# Side-chain swaps in a minibinder against an HxlR-family regulator

The starting design was a helical minibinder of 69 residues, modelled against an HxlR-family transcriptional regulator from Bacillales. All structures and binding outcomes described here came from computational prediction, and none was measured.

Target sequence: MKFEPDLCRVEDALNIIVGKWKPIILLHLLQAGTQRFSELKSHMPGITQKMLTKQLRELEEEDIVVRKVYAQVPPKVEYSITEYGRTLEPILHAMHEWGTKHQAHREQKERNTKTILE

Starting binder sequence: PSPAERIALALFTAVRELGGFDPTDDEQFSDFRDYAVITVAYVLPDEPLTDDEDAELDAYIDQLRRAAQ

The predicted pose of the binder on its target:
């Protein structure tokens, strides 16, 4: 595949998943499946109710997450990743793998610096 | 009451009038809280609640539960 910066759609993908919370939300939905709002919030210490509703609404708007409201008393609200949203899974895994490698690289570089100075 | 609290009260009242809602049941009440919080966010999209307003809404929803017991 020929990669050219002017024709690259990487910016479009980043605009969808940029930020701390959207990748984390998607990884939870991929791992655990369908979740209630309160269940998602409990897994993400430090996220506010305002931030979680905003993030989920944006993901829903992009057809990455689906919100289902079940007709029962009281209504039950659940969130799931869509089939389209699942296409992000290999991307998120690759980002995680690279982040792990980079952290190991940084730690090795730090150890090598300390060894030279000893 | 705040606009968010008015919405929560209206939803609580409507859901109770349908029958079959037991607000003393932890699971059912948790479902109601989720529904109320999400509904507030969709109805008031241009003025999202501050952290303090979120806490006040949560406390108000707890008051609705207690008043129904």
């Amino acid at each position: 595949m020929k990669f050219e910066p002017d024709l690259c759609r990487v910016e479009d993908a980043l605009n969808i998943i940029v930020g701390k919370w959207k990748p984390i939300i998607l990884l939870h939905l991929l791992q655990a499946g369908t979740q209630r709002f309160s269940e998602l919030k409990s897994h993400m210490p430090g996220i506010t109710q305002k931030m979680l509703t905003k993030q989920l609404r944006e993901l829903e708007e992009e057809d990455i997450v689906v919100r289902k409201v079940y007709a029962q008393v009281p209504p039950k609200v659940e969130y799931s990743i869509t089939e389209y949203g699942r296409t992000l899974e290999p991307i998120l895994h690759a980002m995680h793998e690279w982040g792990t490698k980079h952290q190991a690289h940084r730690e090795q570089k730090e150890r090598n610096t300390k060894t030279i100075l000893e | 009451p705040s606009p968010a609290e008015r919405i929560a009260l209206a939803l609580f009242t409507a859901v109770r009038e349908l029958g079959g809602f037991d607000p003393t049941d932890d699971e059912q009440f948790s479902d109601f809280r989720d529904y109320a919080v999400i509904t507030v966010a969709y109805v008031l999209p241009d003025e999202p609640l501050t952290d303090d307003e979120d806490a006040e809404l949560d406390a108000y929803i707890d008051q609705l539960r207690r008043a129904a017991q």

The binder's helix 2 supplied most of the interface. Its D31 and D34 formed salt bridges with target R36, while Y35, V37 and I38 covered a surface that included target F37, P75, V77 and Y79, and Y42 lay against target R57 and R67. On one flank, binder V15, L18, F21, Q28 and F32 gathered around the target's V73–P74 loop. On the other, D54 in binder helix 3 hydrogen-bonded to target Q49 and K50.

Each variant was built from and compared with the reference, the best design up to that point.

## 1. D31L, Y35Q and D58A

With D31L, Y35Q and D58A together, predicted binding was far weaker. In the reference, binder D31 paired with target R36, Y35 rested on target P75 and V77, and D58 only grazed target Q49. The variant could not be placed reliably, so its contacts were unknown. Leucine cannot form a salt bridge and glutamine offers less nonpolar surface than tyrosine, but their effects could not be separated.

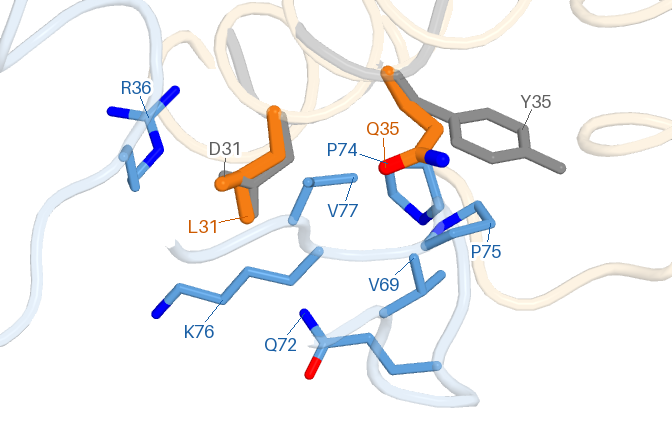
D31L and Y35Q laid onto the reference pose near target R36, P75, K76 and V77, with old side chains in gray, new ones in orange and target residues in blue. Throughout, dashed lines are the polar contacts of just the one model drawn; the text follows the consensus of the predictions, so the two can differ.

## 2. Y35K

The single swap Y35K, in helix 2, was predicted to be very harmful. No dependable binding mode emerged. The tyrosine had covered target P75 and V77, and this nonpolar patch probably suits a flat ring better than a flexible, charged lysine. Losing the ring may also have hurt the first variant.

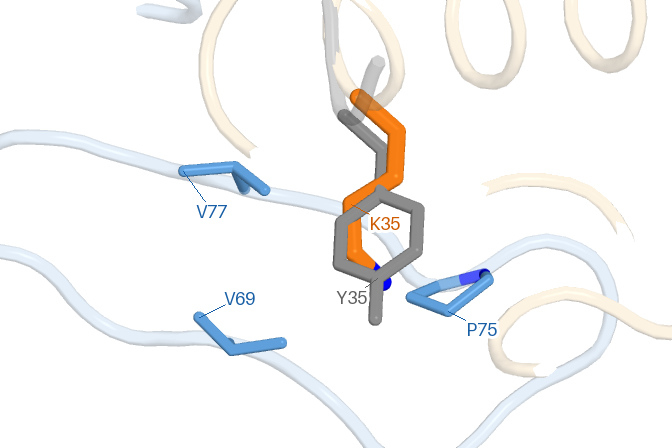
Y35K laid onto the reference pose, beside target V69, P75 and V77.

## 3. V37Y

The V37Y variant was expected to be a much weaker binder. Like valine, the tyrosine touched target F37 and Q49, and binder E27 gained a salt bridge with target R36. However, binder Y35 lost target V77, and binder Y42 lost target E60 and R67. The larger ring may have disturbed the seating of helix 2.

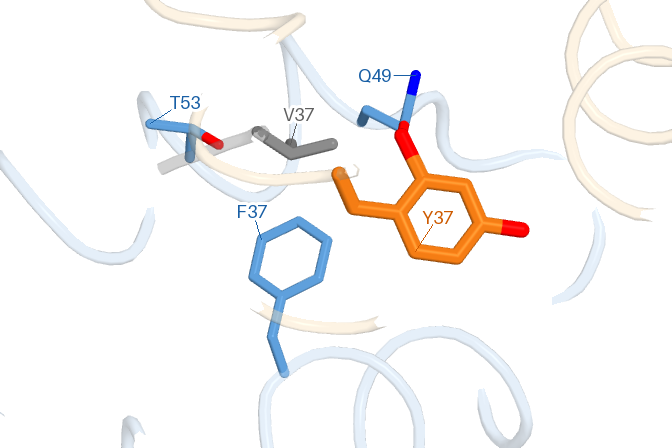
V37Y with target F37, Q49 and T53.

## 4. G19E

G19E left predicted binding essentially unchanged, and the reference was retained. In this binder loop, both glycine and glutamate merely brushed target V73, so the new charge apparently had no partner. Elsewhere, binder F21 gained contact with target V73, while binder D54 lost its hydrogen bond to target Q49.

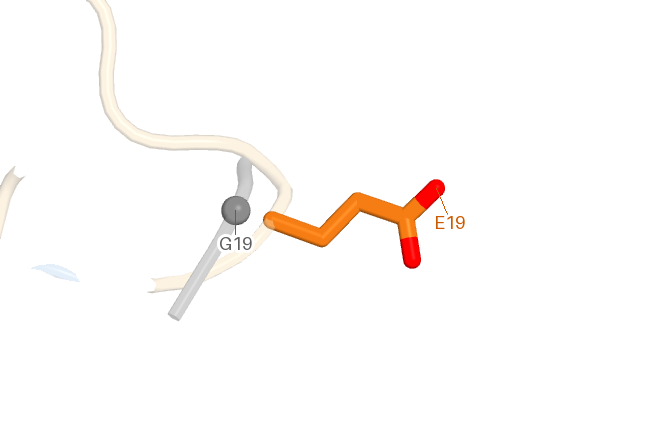
G19E, with no target residue near enough to be drawn.

## 5. P45W

Predicted binding was stronger with P45W, and this variant became the reference. The proline, in the loop after helix 2, had scarcely reached target R57, whereas tryptophan lay against both K54 and R57 of the target. A broad indole ring can cover the aliphatic stems of basic residues and interact favorably with their charges, which plausibly explains the gain.

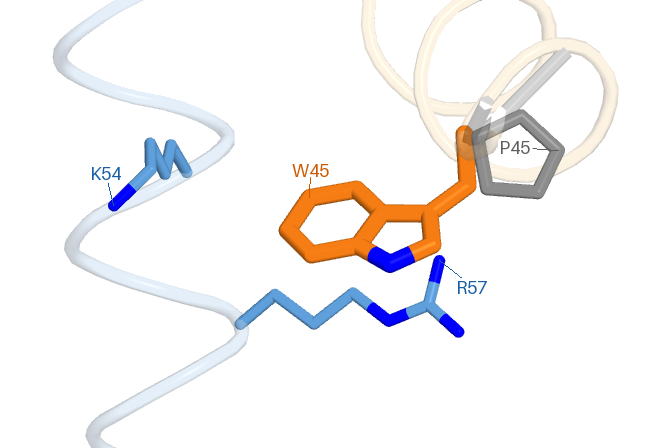
P45W beside target K54 and R57.

## 6. G20W, D34N and D58V

Combining G20W, D34N and D58V was predicted to be very harmful. In the reference, binder G20 sat at the fringe of target V73, D34 paired with target R36 and hydrogen-bonded to target S38, and D58 now hydrogen-bonded to target Q49. The variant's position was too uncertain to assign contacts. Lost charge, a lost hydrogen-bonding group or a bulky ring replacing a loop glycine could each have contributed.

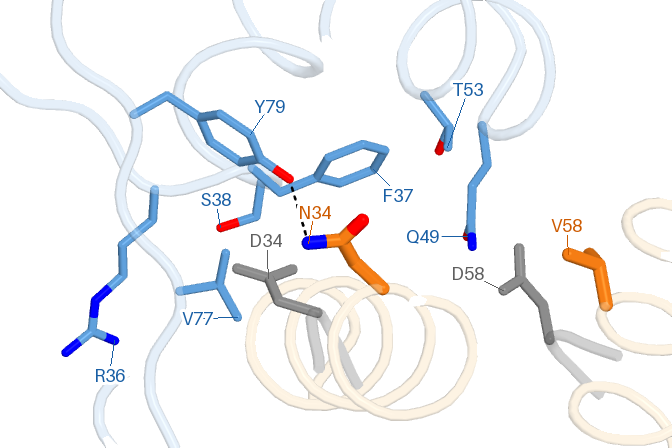
D34N and D58V with nearby target residues, including R36, F37, S38 and Q49.

## 7. V15A, D34P and I38N

A much weaker binder was expected from V15A, D34P and I38N, and no trustworthy complex was obtained. Binder V15 had touched target P74, D34 had engaged target R36 and S38, and I38 had nestled against target F37, V77 and Y79. Proline removes the carboxylate and tends to break helices, while asparagine is poorly suited to a hydrophobic patch. No single swap could be blamed.

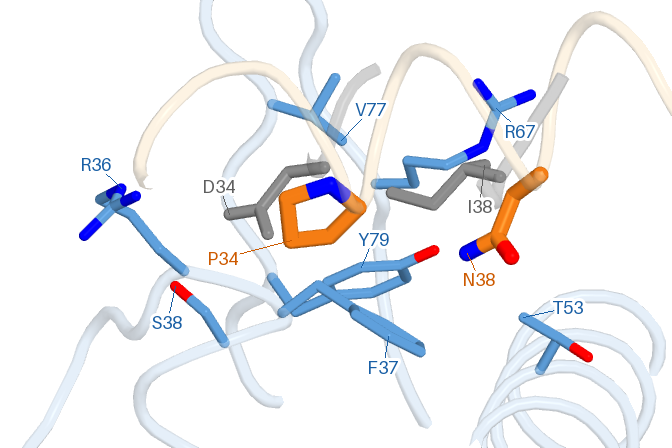
D34P and I38N laid onto the reference pose, near target R36, F37, S38, V77 and Y79.

## 8. D31N

D31N alone was predicted to be harmless but brought no gain, so it was not adopted. The salt bridge from this helix 2 position to target R36 became a hydrogen bond, and the asparagine also touched target K76. Despite small shifts elsewhere, a neutral polar group seemed sufficient here, perhaps because binder D34 still offered the arginine a negative charge.

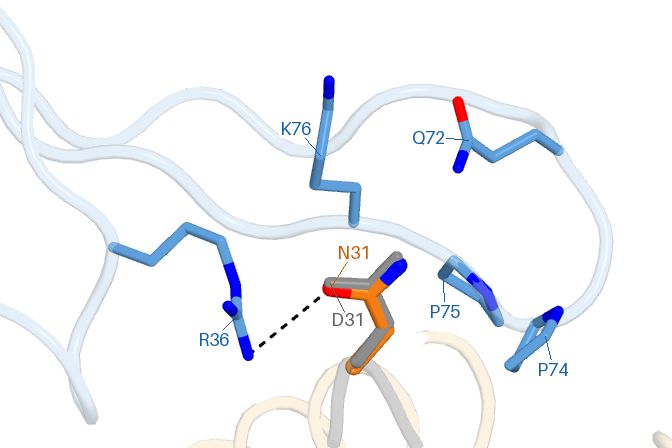
D31N with target R36, K76 and the neighboring loop.

## 9. A10G

Predicted binding stayed about the same with A10G, and the reference stood. Neither residue at this helix 1 position made lasting contact with the target. Glycine generally destabilizes helices, but no such cost was apparent in the outcome.

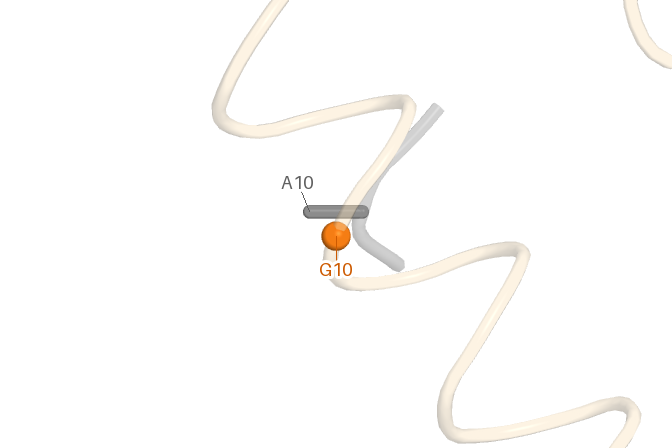
A10G, with no target residue within drawing range.

## 10. F21H

F21H made predicted binding far weaker. The phenylalanine had reached from a binder loop to target P74, whereas histidine kept no consistent target contact. Binder Y42 also lost target R67, and gains elsewhere did not compensate. Proline stacks well against a nonpolar aromatic ring, and the smaller, more polar imidazole was probably a poor substitute.

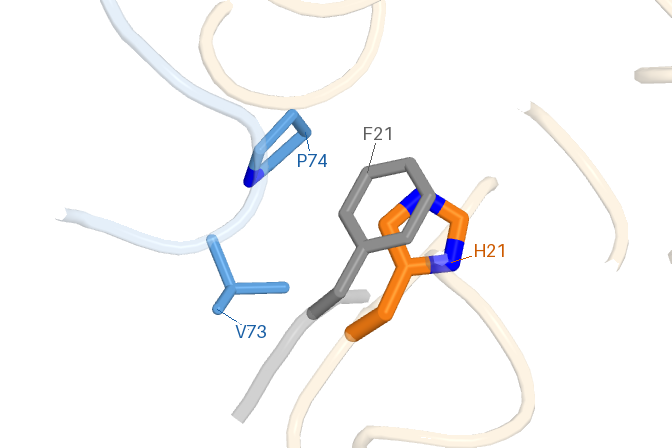
F21H beside target V73 and P74.

## 11. Y42D

The swap Y42D was predicted to be helpful and was carried forward. Tyrosine, late in helix 2, had leaned on target R57 and R67 and hydrogen-bonded to target E60. Aspartate instead formed salt bridges with those arginines, suggesting that matching their charge was worth more than covering them with a ring.

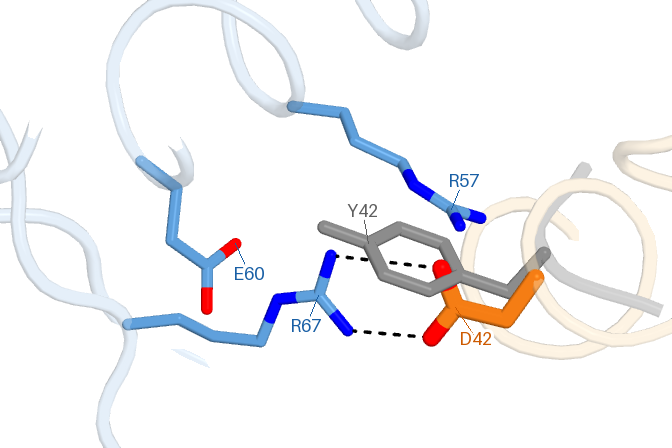
Y42D with target R57, E60 and R67.

## 12. D34N, D51N and D58Q

Predicted binding was much weaker for the variant bearing D34N, D51N and D58Q. Binder N34 kept the contacts with target F37 and S38 but lost the salt bridge to target R36. In helix 3, N51 remained marginal to target T48 and K50, and Q58 bonded to and lay against target Q49, which binder D54 no longer held. The missing salt bridge was a plausible cause, consistent with variant 6, although D34N was not isolated.

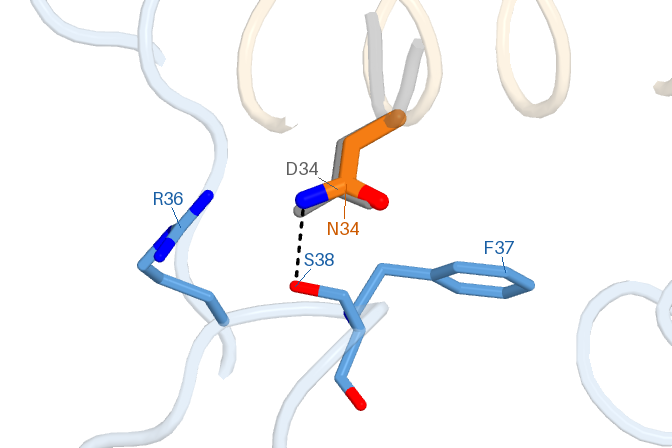
D34N with target R36, F37 and S38.

## 13. I38N, D42N and D54S

Together, I38N, D42N and D54S were predicted to be very harmful. Binder I38 had covered target F37, V77 and Y79, D42 had paired with target R57 and R67, and D54 had bonded to target Q49 and K50. The variant found no convincing placement. Hydrophobic surface, charge and reach were all reduced at once, so their separate costs remained unknown.

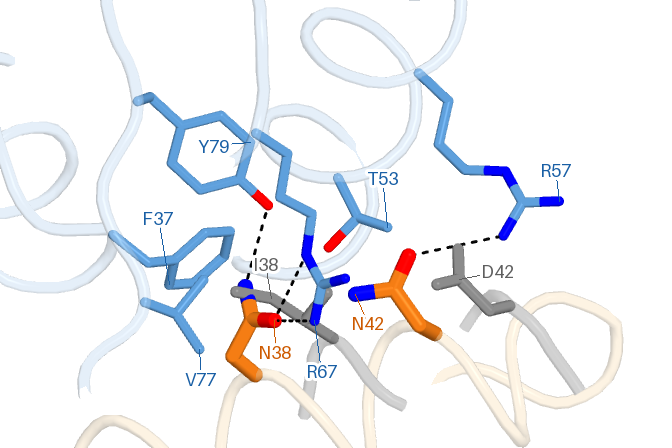
I38N and D42N near target F37, R57, R67, V77 and Y79.

## 14. D31N, W45A and Q63L

The variant with D31N, W45A and Q63L was expected to be a weaker binder. Binder N31 again hydrogen-bonded to target R36, and position 63 in helix 3 stayed clear of the target. Alanine at binder position 45 lost target K54 and hardly reached R57, while binder V15 and L18 slipped off the target's V73–P74 loop. Given variants 5 and 8, removal of the tryptophan was the likeliest cause.

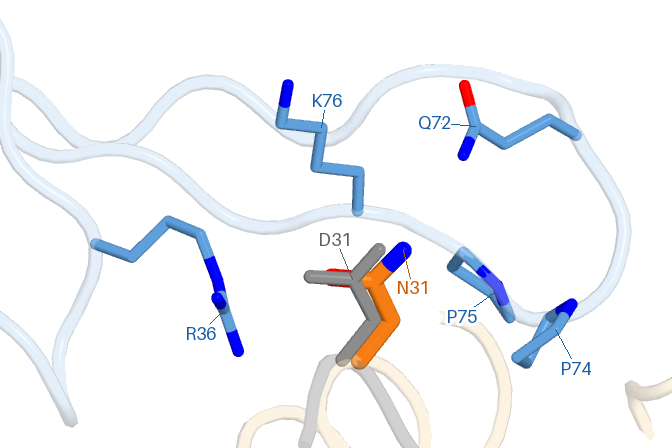
D31N near target R36, P74 and K76.

## 15. F21R

With F21R, predicted binding was weaker. Like histidine, arginine failed to maintain the contact with target P74, reinforcing the inference that this position favors a nonpolar ring. Binder V15 gained contact with target V73 and binder D51 paired with target K50, which may have softened the loss.

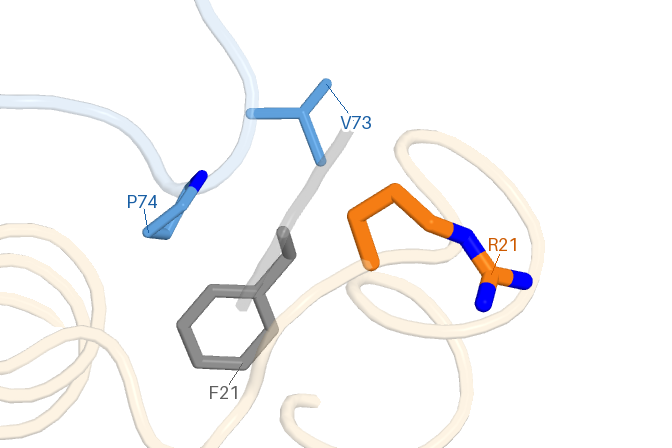
F21R beside target V73 and P74.

## 16. D31N, E47N and D58N

D31N, E47N and D58N together gave stronger predicted binding, and all were carried forward. Binder N31 replaced the salt bridge to target R36 with a hydrogen bond and touched target K76. Loop position 47 remained out of contact, and N58 preserved the hydrogen bond to target Q49. Binder D51 gained contact with target T48, while some contacts with target S38 and K50 disappeared. These changes did not clearly explain the gain, and no swap could be credited individually.

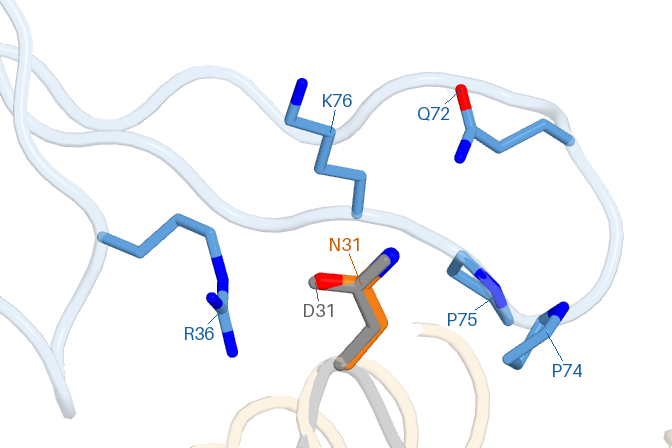
D31N with target R36, K76 and adjacent residues.

## 17. V37N

V37N was predicted to be very harmful. The asparagine still touched target Q49 but lost target F37. Binder Y35 also lost target V77, as it had with V37Y, and new contacts with target K50 did not make up the difference. Both swaps suggested that this position needs a compact, nonpolar side chain.

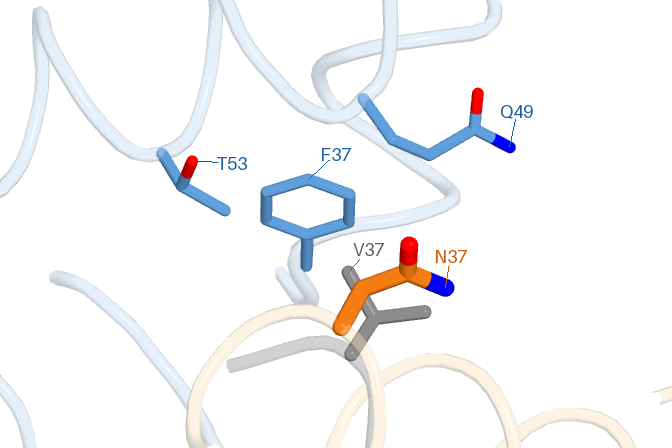
V37N with target F37, Q49 and T53.

## The final design and what the target favors

The best design was variant 16, which carried D31N, Y42D, P45W, E47N and D58N. Its interface was modelled with confidence, and its predicted binding was far stronger than that of the starting design.

Final binder sequence: PSPAERIALALFTAVRELGGFDPTDDEQFSNFRDYAVITVADVLWDNPLTDDEDAELNAYIDQLRRAAQ

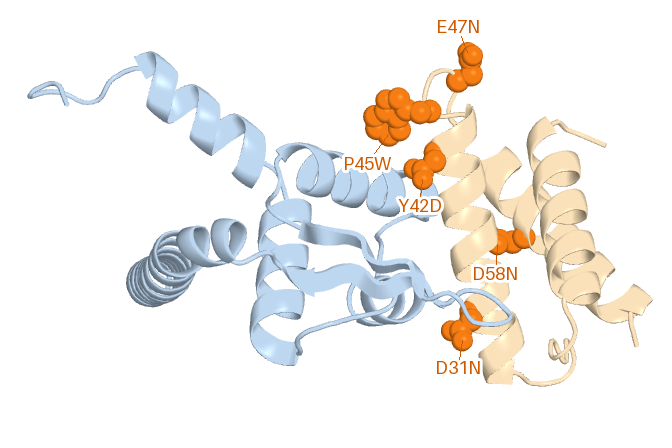
The final complex, with the target in pale blue, the binder in pale orange and side chains that differ from the start as orange spheres.

The predictions favored a nonpolar core, with binder F21 against target P74, Y35 over target P75 and V77, and a compact V37 against target F37. Binder I38 extended this surface across target F37, V77 and Y79, although it was changed only in combination.

Around that core, they favored aspartate at binder position 42 for target R57 and R67, and tryptophan at 45 for target K54 and R57. Keeping binder D34 opposite target R36 and S38, and D54 opposite target Q49 and K50, also appeared prudent, on the less direct evidence of combined swaps. Neutral asparagine sufficed at binder positions 31 and 58, while positions 10 and 19 tolerated the swaps tried.

The changes to avoid, according to the predictions, were polar or charged replacements for the rings at binder positions 21 and 35, bulk or polarity at 37, and combinations that removed the carboxylate at 34 or the hydrophobic side chain at 38.